Interviewer: How does a binder cover exposed hydrophobic side chains while accommodating the charges around them? That is the problem at this site on a Synechococcus polymerase nucleotidyl transferase domain-containing protein.

The target sequence, possibly a single domain, is MQSQVEQIVQQATYWAVSQESILAAALVGSQARGTATAKSDIDLMFLARQPLHFRMSTDWLSKINWGDLYIESWEDKVYGVVWSRHVQLNASNPHRITVELSFGRLSWASITPLDTGTQQVVRDGCRILYDAEGHLSRLVRFVLSQYG

The starting 78-residue minibinder, our baseline, is MTPEERRQAMLRALPVMMRKLGEIIERSPGDKQRRDAAANALEMARLLYGKISGGSAEEYLPFFLALARDFENLEAQQ

This is the structural model for those sequences.
């Protein structure tokens, strides 16, 4: 039986694969690192050809199968070259779940040069979910090779 | 405020935000994160201006408000 976190991650991945303009997806943060608690966010990073396209609508959120959870609210934030939609999911009980859906260009994963923010994200934990063209695999291998 | 009045208000505000975001980029040579965030917001402002200029603005209002919040946060970092 899949956990609720893994079900959300799987469904977000299915959605991302269905989007021709999304070329990669990763789980990052405490969930990827293995230090998540029951209150931890689910942090997803997507590489897209035009990431701001997704910022101009909310229609695609309803195409992700959230199971028994529903979207209570969302808020967008910019983090350098990346923007994120923080989605608050609610159930019929007090266990709220926040999913952070972050979008960046393919160049976010560049290793020539490697961005220090990108390097930090990979160091903190990165589980590749989808990688149509190998951008994330190259990035992760490069960052890990720097540890010697 | 009517939908057309709201559209015109957004069309007046976006060029002001674009100009001020450009100024933040120029004044932040040693702050890559702030400069990159301002450039990201500037690109969003340009895209919204194009969409709102071309037709109905109502569907873009939530995204305009999110951009305005980005802009306010970036200004507050000075």
């Amino acid at each position: 039986m899949q956990s609720q976190v893994e079900q959300i991650v799987q469904q977000a991945t299915y959605w991302a694969v269905s989007q021709e303009s999304i070329l990669a997806a990763a789980l990052v943060g405490s969930q990827a690192r293995g230090t998540a608690t029951a209150k931890s966010d689910i942090d997803l990073m997507f590489l897209a050809r035009q990431p701001l396209h997704f910022r101009m609508s909310t229609d695609w959120l309803s195409k992700i199968n959230w199971g028994d959870l529903y979207i209570e609210s969302w808020e967008d934030k910019v983090y350098g070259v990346v923007w994120s939609r923080h989605v608050q999911l609610n159930a019929s009980n007090p266990h709220r779940i926040t999913v952070e859906l972050s979008f960046g260009r393919l160049s976010w994963a560049s290793i020539t040069p490697l961005d220090t923010g990108t390097q930090q994200v990979v160091r903190d934990g990165c589980r590749i979910l989808y990688d149509a063209e190998g951008h994330l695999s190259r990035l992760v291998r490069f960052v890990l090779s720097q540890y010697g | 405020m009517t939908p057309e009045e709201r559209r015109q208000a957004m069309l007046r505000a976006l060029p002001v935000m674009m100009r001020k975001l450009g100024e933040i980029i120029e004044r932040s040579p040693g702050d890559k994160q702030r400069r990159d965030a301002a450039a990201n917001a500037l690109e969003m402002a340009r895209l919204l201006y194009g969409k709102i200029s071309g037709g109905s603005a109502e569907e873009y209002l939530p995204f305009f408000l999110a951009l305005a919040r980005d802009f306010e946060n970036l200004e507050a970092q000075q």

Designer: All structures and outcomes here are predictions, with no measurements behind them.

Interviewer: How would A39E, R69D and D70T change the binder's engagement?

Designer: Predicted engagement weakens greatly. Binder Arg69 and Asp70 originally form salt bridges with target Glu75 and Arg55, while Ala39 has no stable contact. No reliable pose emerges, plausibly because both charge pairs are broken.

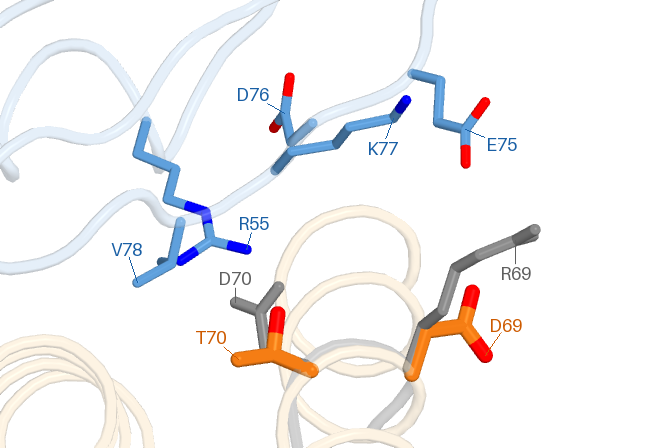
D70T and R69D are overlaid on the baseline pose near target Arg55 and Glu75, with old side chains gray, new ones orange and target residues blue. Throughout, dashed lines are the polar contacts of just the one model drawn; a bond that most other predictions lack is treated as absent in the text.

Interviewer: Does the V16D, D70A variant enhance binding?

Designer: No, predicted binding falls sharply, with no dependable placement. Binder Val16 has no lasting contact, but alanine at 70 cannot pair with target Arg55. Either replacement could contribute.

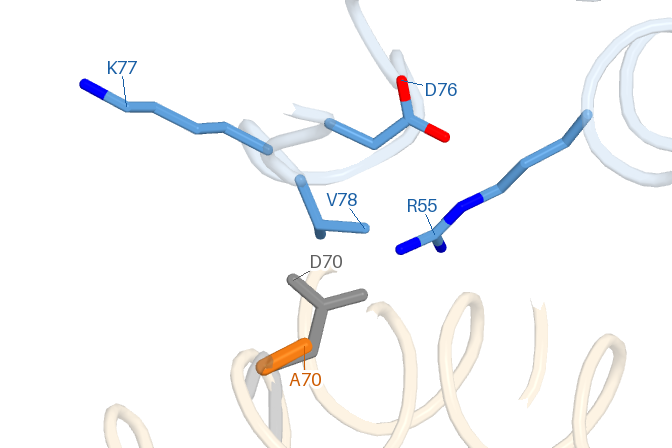
D70A is overlaid on the baseline pose near target Arg55 and Val78.

Interviewer: True or false: N40F with E43F changes binding very little.

Designer: False; modelled binding deteriorates badly. Binder Asn40 hydrogen-bonds to the target backbone at Gly80 and Val81, and binder Glu43 pairs with target Arg105. Phenylalanine can do neither, which may explain the uncertain pose.

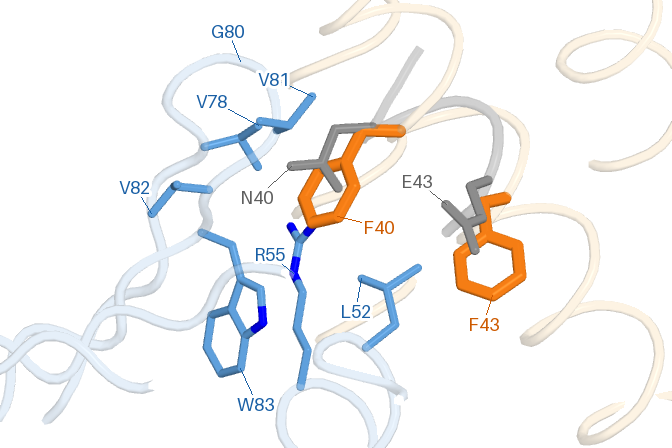
N40F and E43F appear with target Leu52, Gly80 and Val81.

Interviewer: How would E43R and F63Q change engagement?

Designer: It is predicted to be far weaker, without a clear pose. Arginine may repel target Arg105, and glutamine removes the ring lying against target Met56, Ser57, Thr58 and Trp74.

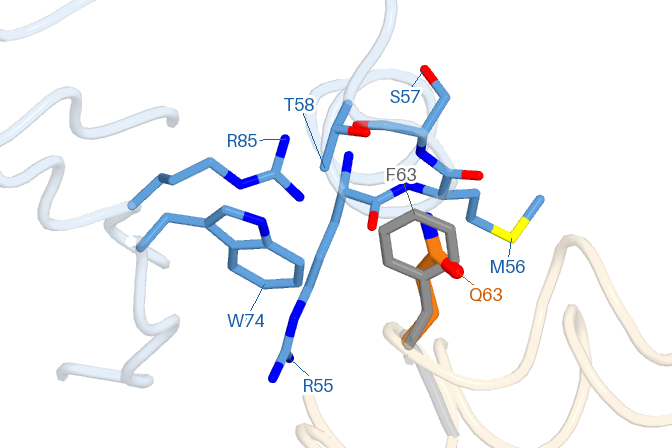
F63Q is overlaid on the baseline pose near target Met56 and Trp74.

Interviewer: Do D36N, F63M and L67N enhance binding?

Designer: No, computed binding drops steeply, and placement is uncertain. Neutralizing binder Asp36 should ease repulsion from target Asp115, but losing the Phe63 ring, or the leucine grazing target Arg55, may outweigh that.

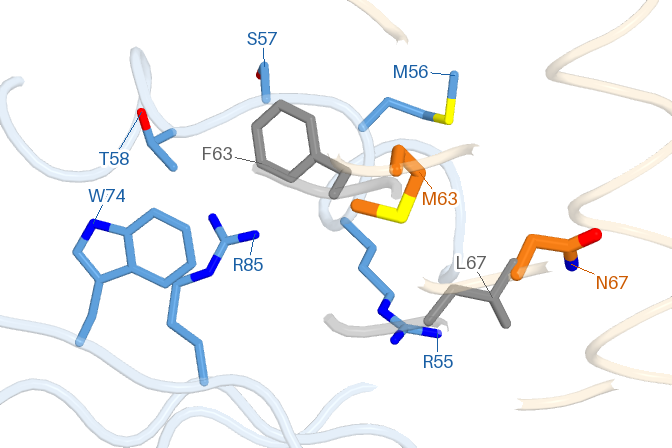
F63M and L67N appear with target Arg55, Met56 and Trp74.

Interviewer: True or false: F63Y with D70T makes little difference.

Designer: False; predicted binding is much worse, with no settled pose. Tyrosine keeps the ring but adds a hydroxyl, while threonine lacks the charge that pairs with target Arg55. Their effects cannot be separated.

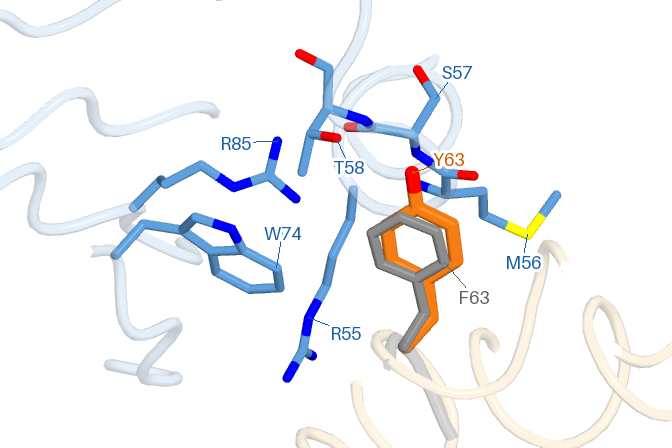
F63Y is overlaid on the baseline pose near target Met56 and Trp74.

Interviewer: What would L67W and D70I do to engagement?

Designer: Modelled engagement weakens severely, leaving no trustworthy pose. Both positions lie by target Arg55, where added hydrophobic bulk seems a poor substitute for a salt bridge.

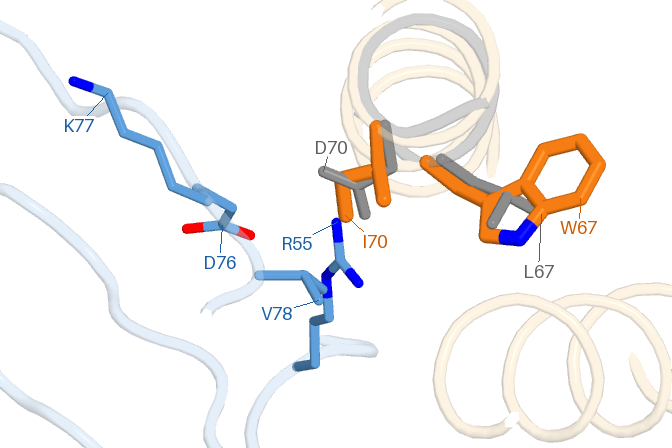
D70I and L67W are overlaid on the baseline pose near target Arg55.

Interviewer: Does the P62T, D70S variant improve binding?

Designer: No, expected binding is far lower, and the pose is unresolved. Binder Pro62 originally rests against target Trp74. Serine at 70 stays polar, but cannot preserve the salt bridge.

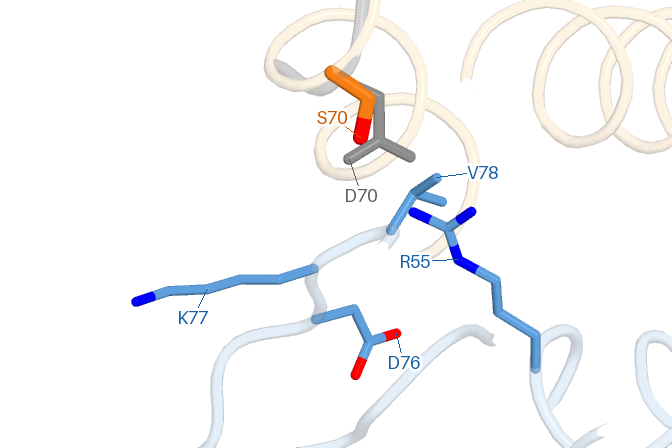
D70S is overlaid on the baseline pose near target Arg55 and Val78.

Interviewer: True or false: K32P with A37V hardly alters binding.

Designer: False; predicted binding deteriorates greatly. Valine keeps alanine's contact with target Val78, but proline loses lysine's salt bridge to target Asp115 and may distort the second helix. Binder Asn40 also loses its hydrogen bonds to the target backbone, and binder Pro62 leaves target Trp74.

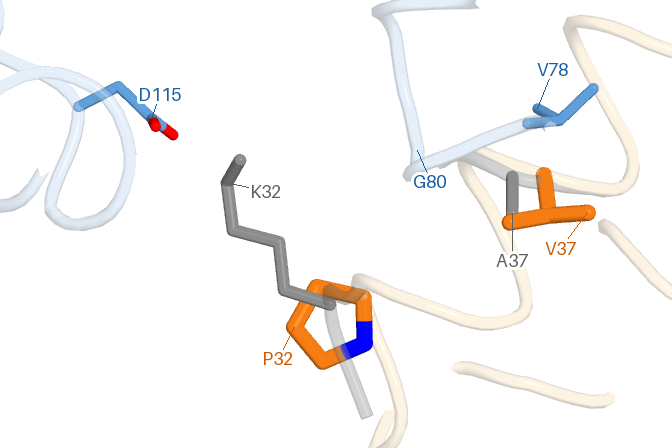
A37V and K32P appear with target Val78 and Asp115.

Interviewer: How would L47M, F63M and D70S affect engagement?

Designer: Computed engagement is much weaker, without a reliable arrangement. Flexible methionines may fit less snugly than leucine against target Leu52 and phenylalanine against target Met56, and the charge at binder position 70 disappears again.

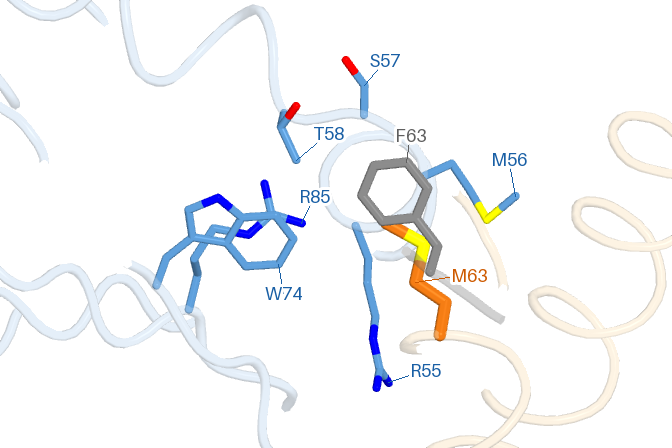
F63M appears with target Met56 and Trp74.

Interviewer: Do P62A, F63Y and R69Q enhance binding?

Designer: No, predicted binding declines sharply. These third-helix replacements alter the residues touching target Trp74 and remove the charge facing target Glu75. Placement becomes doubtful even with binder Asp70 intact.

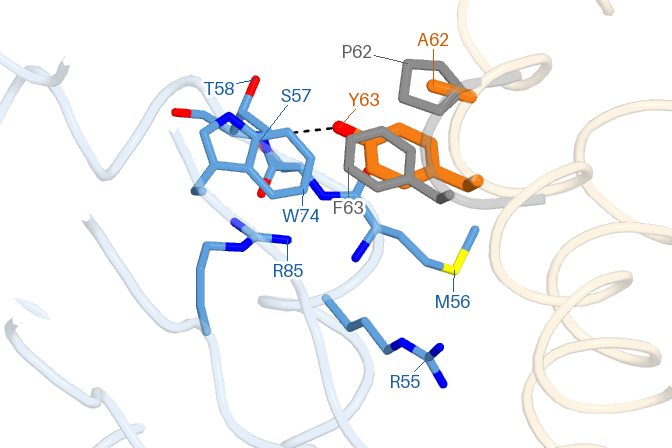
F63Y and P62A appear with target Met56 and Trp74.

Interviewer: True or false: A37G, F63R and R69Q leave binding much the same.

Designer: False; modelled binding is far worse, with no convincing pose. Glycine removes the methyl touching target Val78, arginine brings charge to a largely hydrophobic contact, and glutamine cannot form the salt bridge to target Glu75.

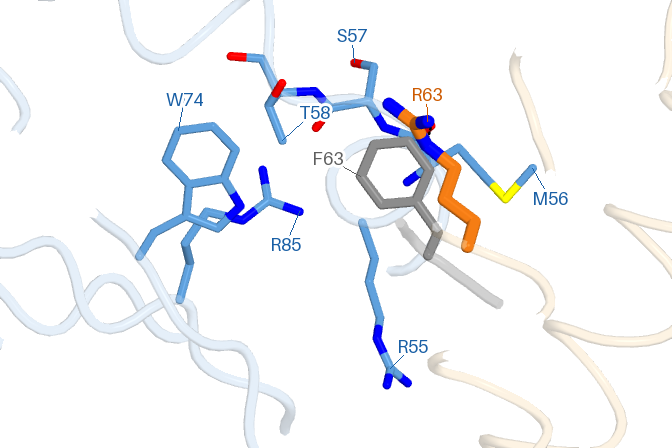
F63R appears with target Arg55, Met56 and Trp74.

Interviewer: How would D36N and F63N change engagement?

Designer: Predicted engagement drops heavily, and no pose is dependable. Small, polar asparagine probably cannot cover target Met56 and Trp74 as phenylalanine does, whatever repulsion is relieved near target Asp115.

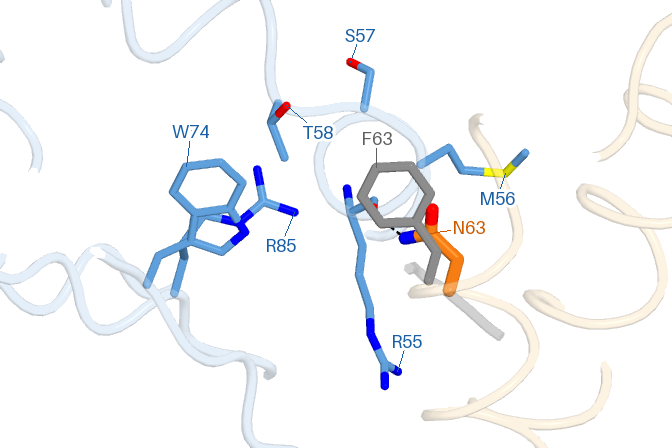
F63N appears with target Met56 and Trp74.

Interviewer: Does the N40K, E43Y variant strengthen binding?

Designer: No, computed binding is greatly reduced, with placement unresolved. Lysine may be too long to reproduce asparagine's hydrogen bonds to the target backbone, and tyrosine offers target Arg105 no negative charge.

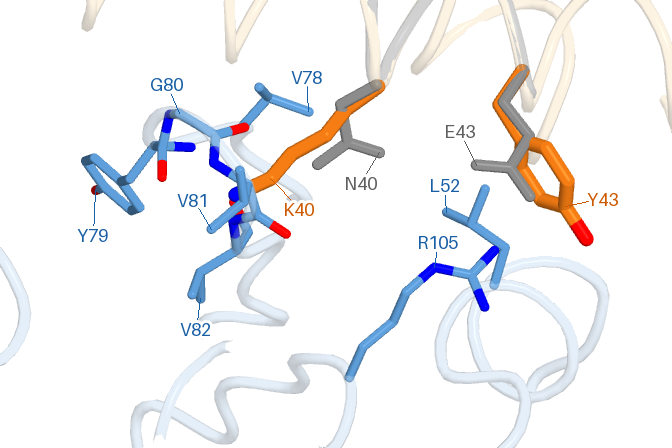
N40K and E43Y are overlaid on the baseline pose near target Val81 and Arg105.

Interviewer: True or false: G22S with Y49Q changes binding very little.

Designer: False; predicted binding improves, and this variant becomes the baseline. Neither position, in the first and second helices respectively, holds a target contact before or after, and binder Arg69 loses its salt bridge to target Glu75. The contacts do not explain the gain.

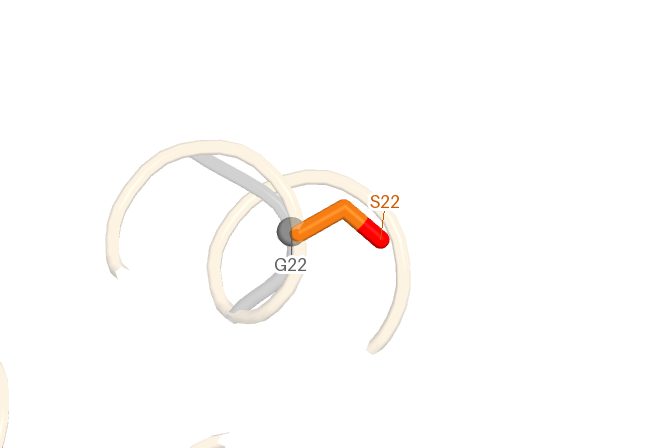
G22S appears with no target residue close enough to draw.

Interviewer: How would R46S and R69A change this baseline's engagement?

Designer: Modelled engagement weakens greatly, so neither is kept. Binder position 46 has no stable contact either way, and alanine at 69 loses only a glancing touch on target Glu75 and Asp76. That hardly accounts for so large a drop.

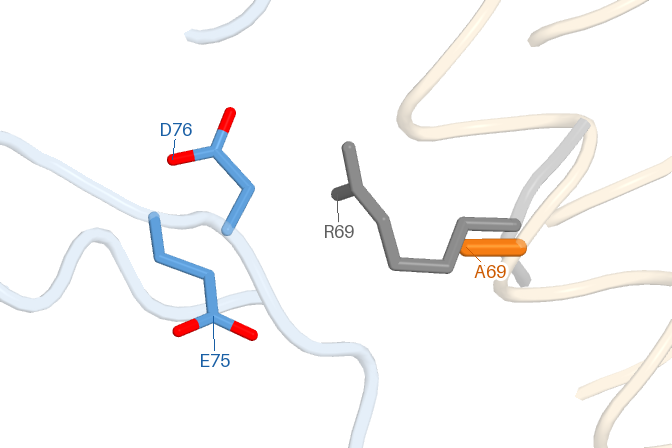
R69A appears with target Glu75 and Asp76.

Interviewer: Do E26A, I52L and A66E enhance binding?

Designer: Yes, predicted binding improves, and all three join the baseline. Binder Ala66 only brushes target Arg55 and Asp76, whereas glutamate forms a salt bridge with that arginine. Binder positions 26 and 52 remain without lasting contacts. The pose also shifts: binder Lys32 gains contacts with target Ser107 and Ser110, while binder Asp36 and Asn40 leave target Gly80, and Asn40 also leaves target Val78. The new bridge plausibly helps, but no variant isolates it.

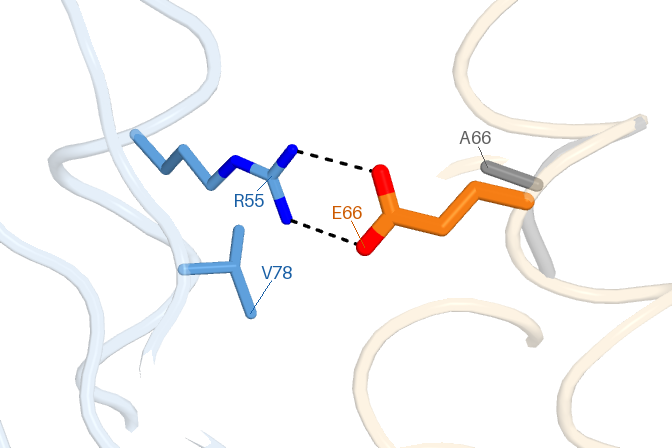
A66E appears near target Arg55 and Val78, with the old binder overlaid on the new pose.

Interviewer: True or false: K32P, A39E and E43K barely affect binding.

Designer: False; computed binding deteriorates severely, with no credible pose. Glutamate at 39 might attract target Arg105, which alanine touches, but lysine at 43 reverses a charge already paired with that arginine. Proline removes the side chain reaching target Ser107 and Asp115.

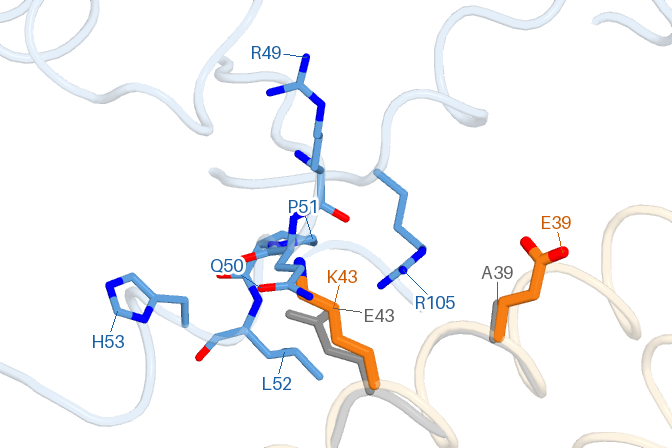
E43K and A39E are overlaid on the baseline pose near target Leu52, His53 and Arg105.

Interviewer: Which design is best overall?

Designer: The one carrying G22S, E26A, Y49Q, I52L and A66E, predicted to bind far better than the start, with a confidently modelled interface.

Its sequence is MTPEERRQAMLRALPVMMRKLSEIIARSPGDKQRRDAAANALEMARLLQGKLSGGSAEEYLPFFLELARDFENLEAQQ

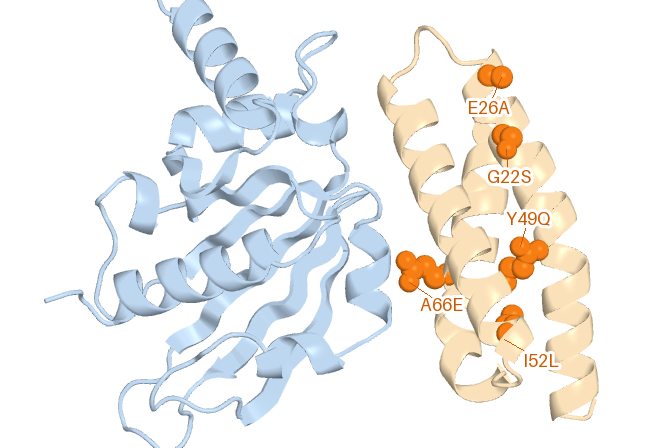
The final complex shows the target pale blue and the binder pale orange, with side chains that differ from the start as orange spheres.

Interviewer: What does this target want from a binder?

Designer: The predictions favor a hydrophobic center bordered by complementary charges. Binder Met44, Leu47, Leu48, Tyr60 and Phe63 together cover the target's Leu52 and Met56 patch. Around it, binder Glu43 pairs with target Arg105 and hydrogen-bonds to the target backbone, Glu66 pairs with target Arg55, and Lys32 with target Asp115. Polar binder residues Asp36 and Asn40 meet target Ser107 and Val81, respectively.

They disfavor variants that put proline at binder position 32 or replace Asn40, Glu43, Phe63 or Arg69. Every variant lacking binder Asp70 also fares badly, although Glu66 holds the bridge in the final pose, suggesting that target Arg55 wants an acidic partner. Because the replacements always come in groups, each single-position preference remains an inference.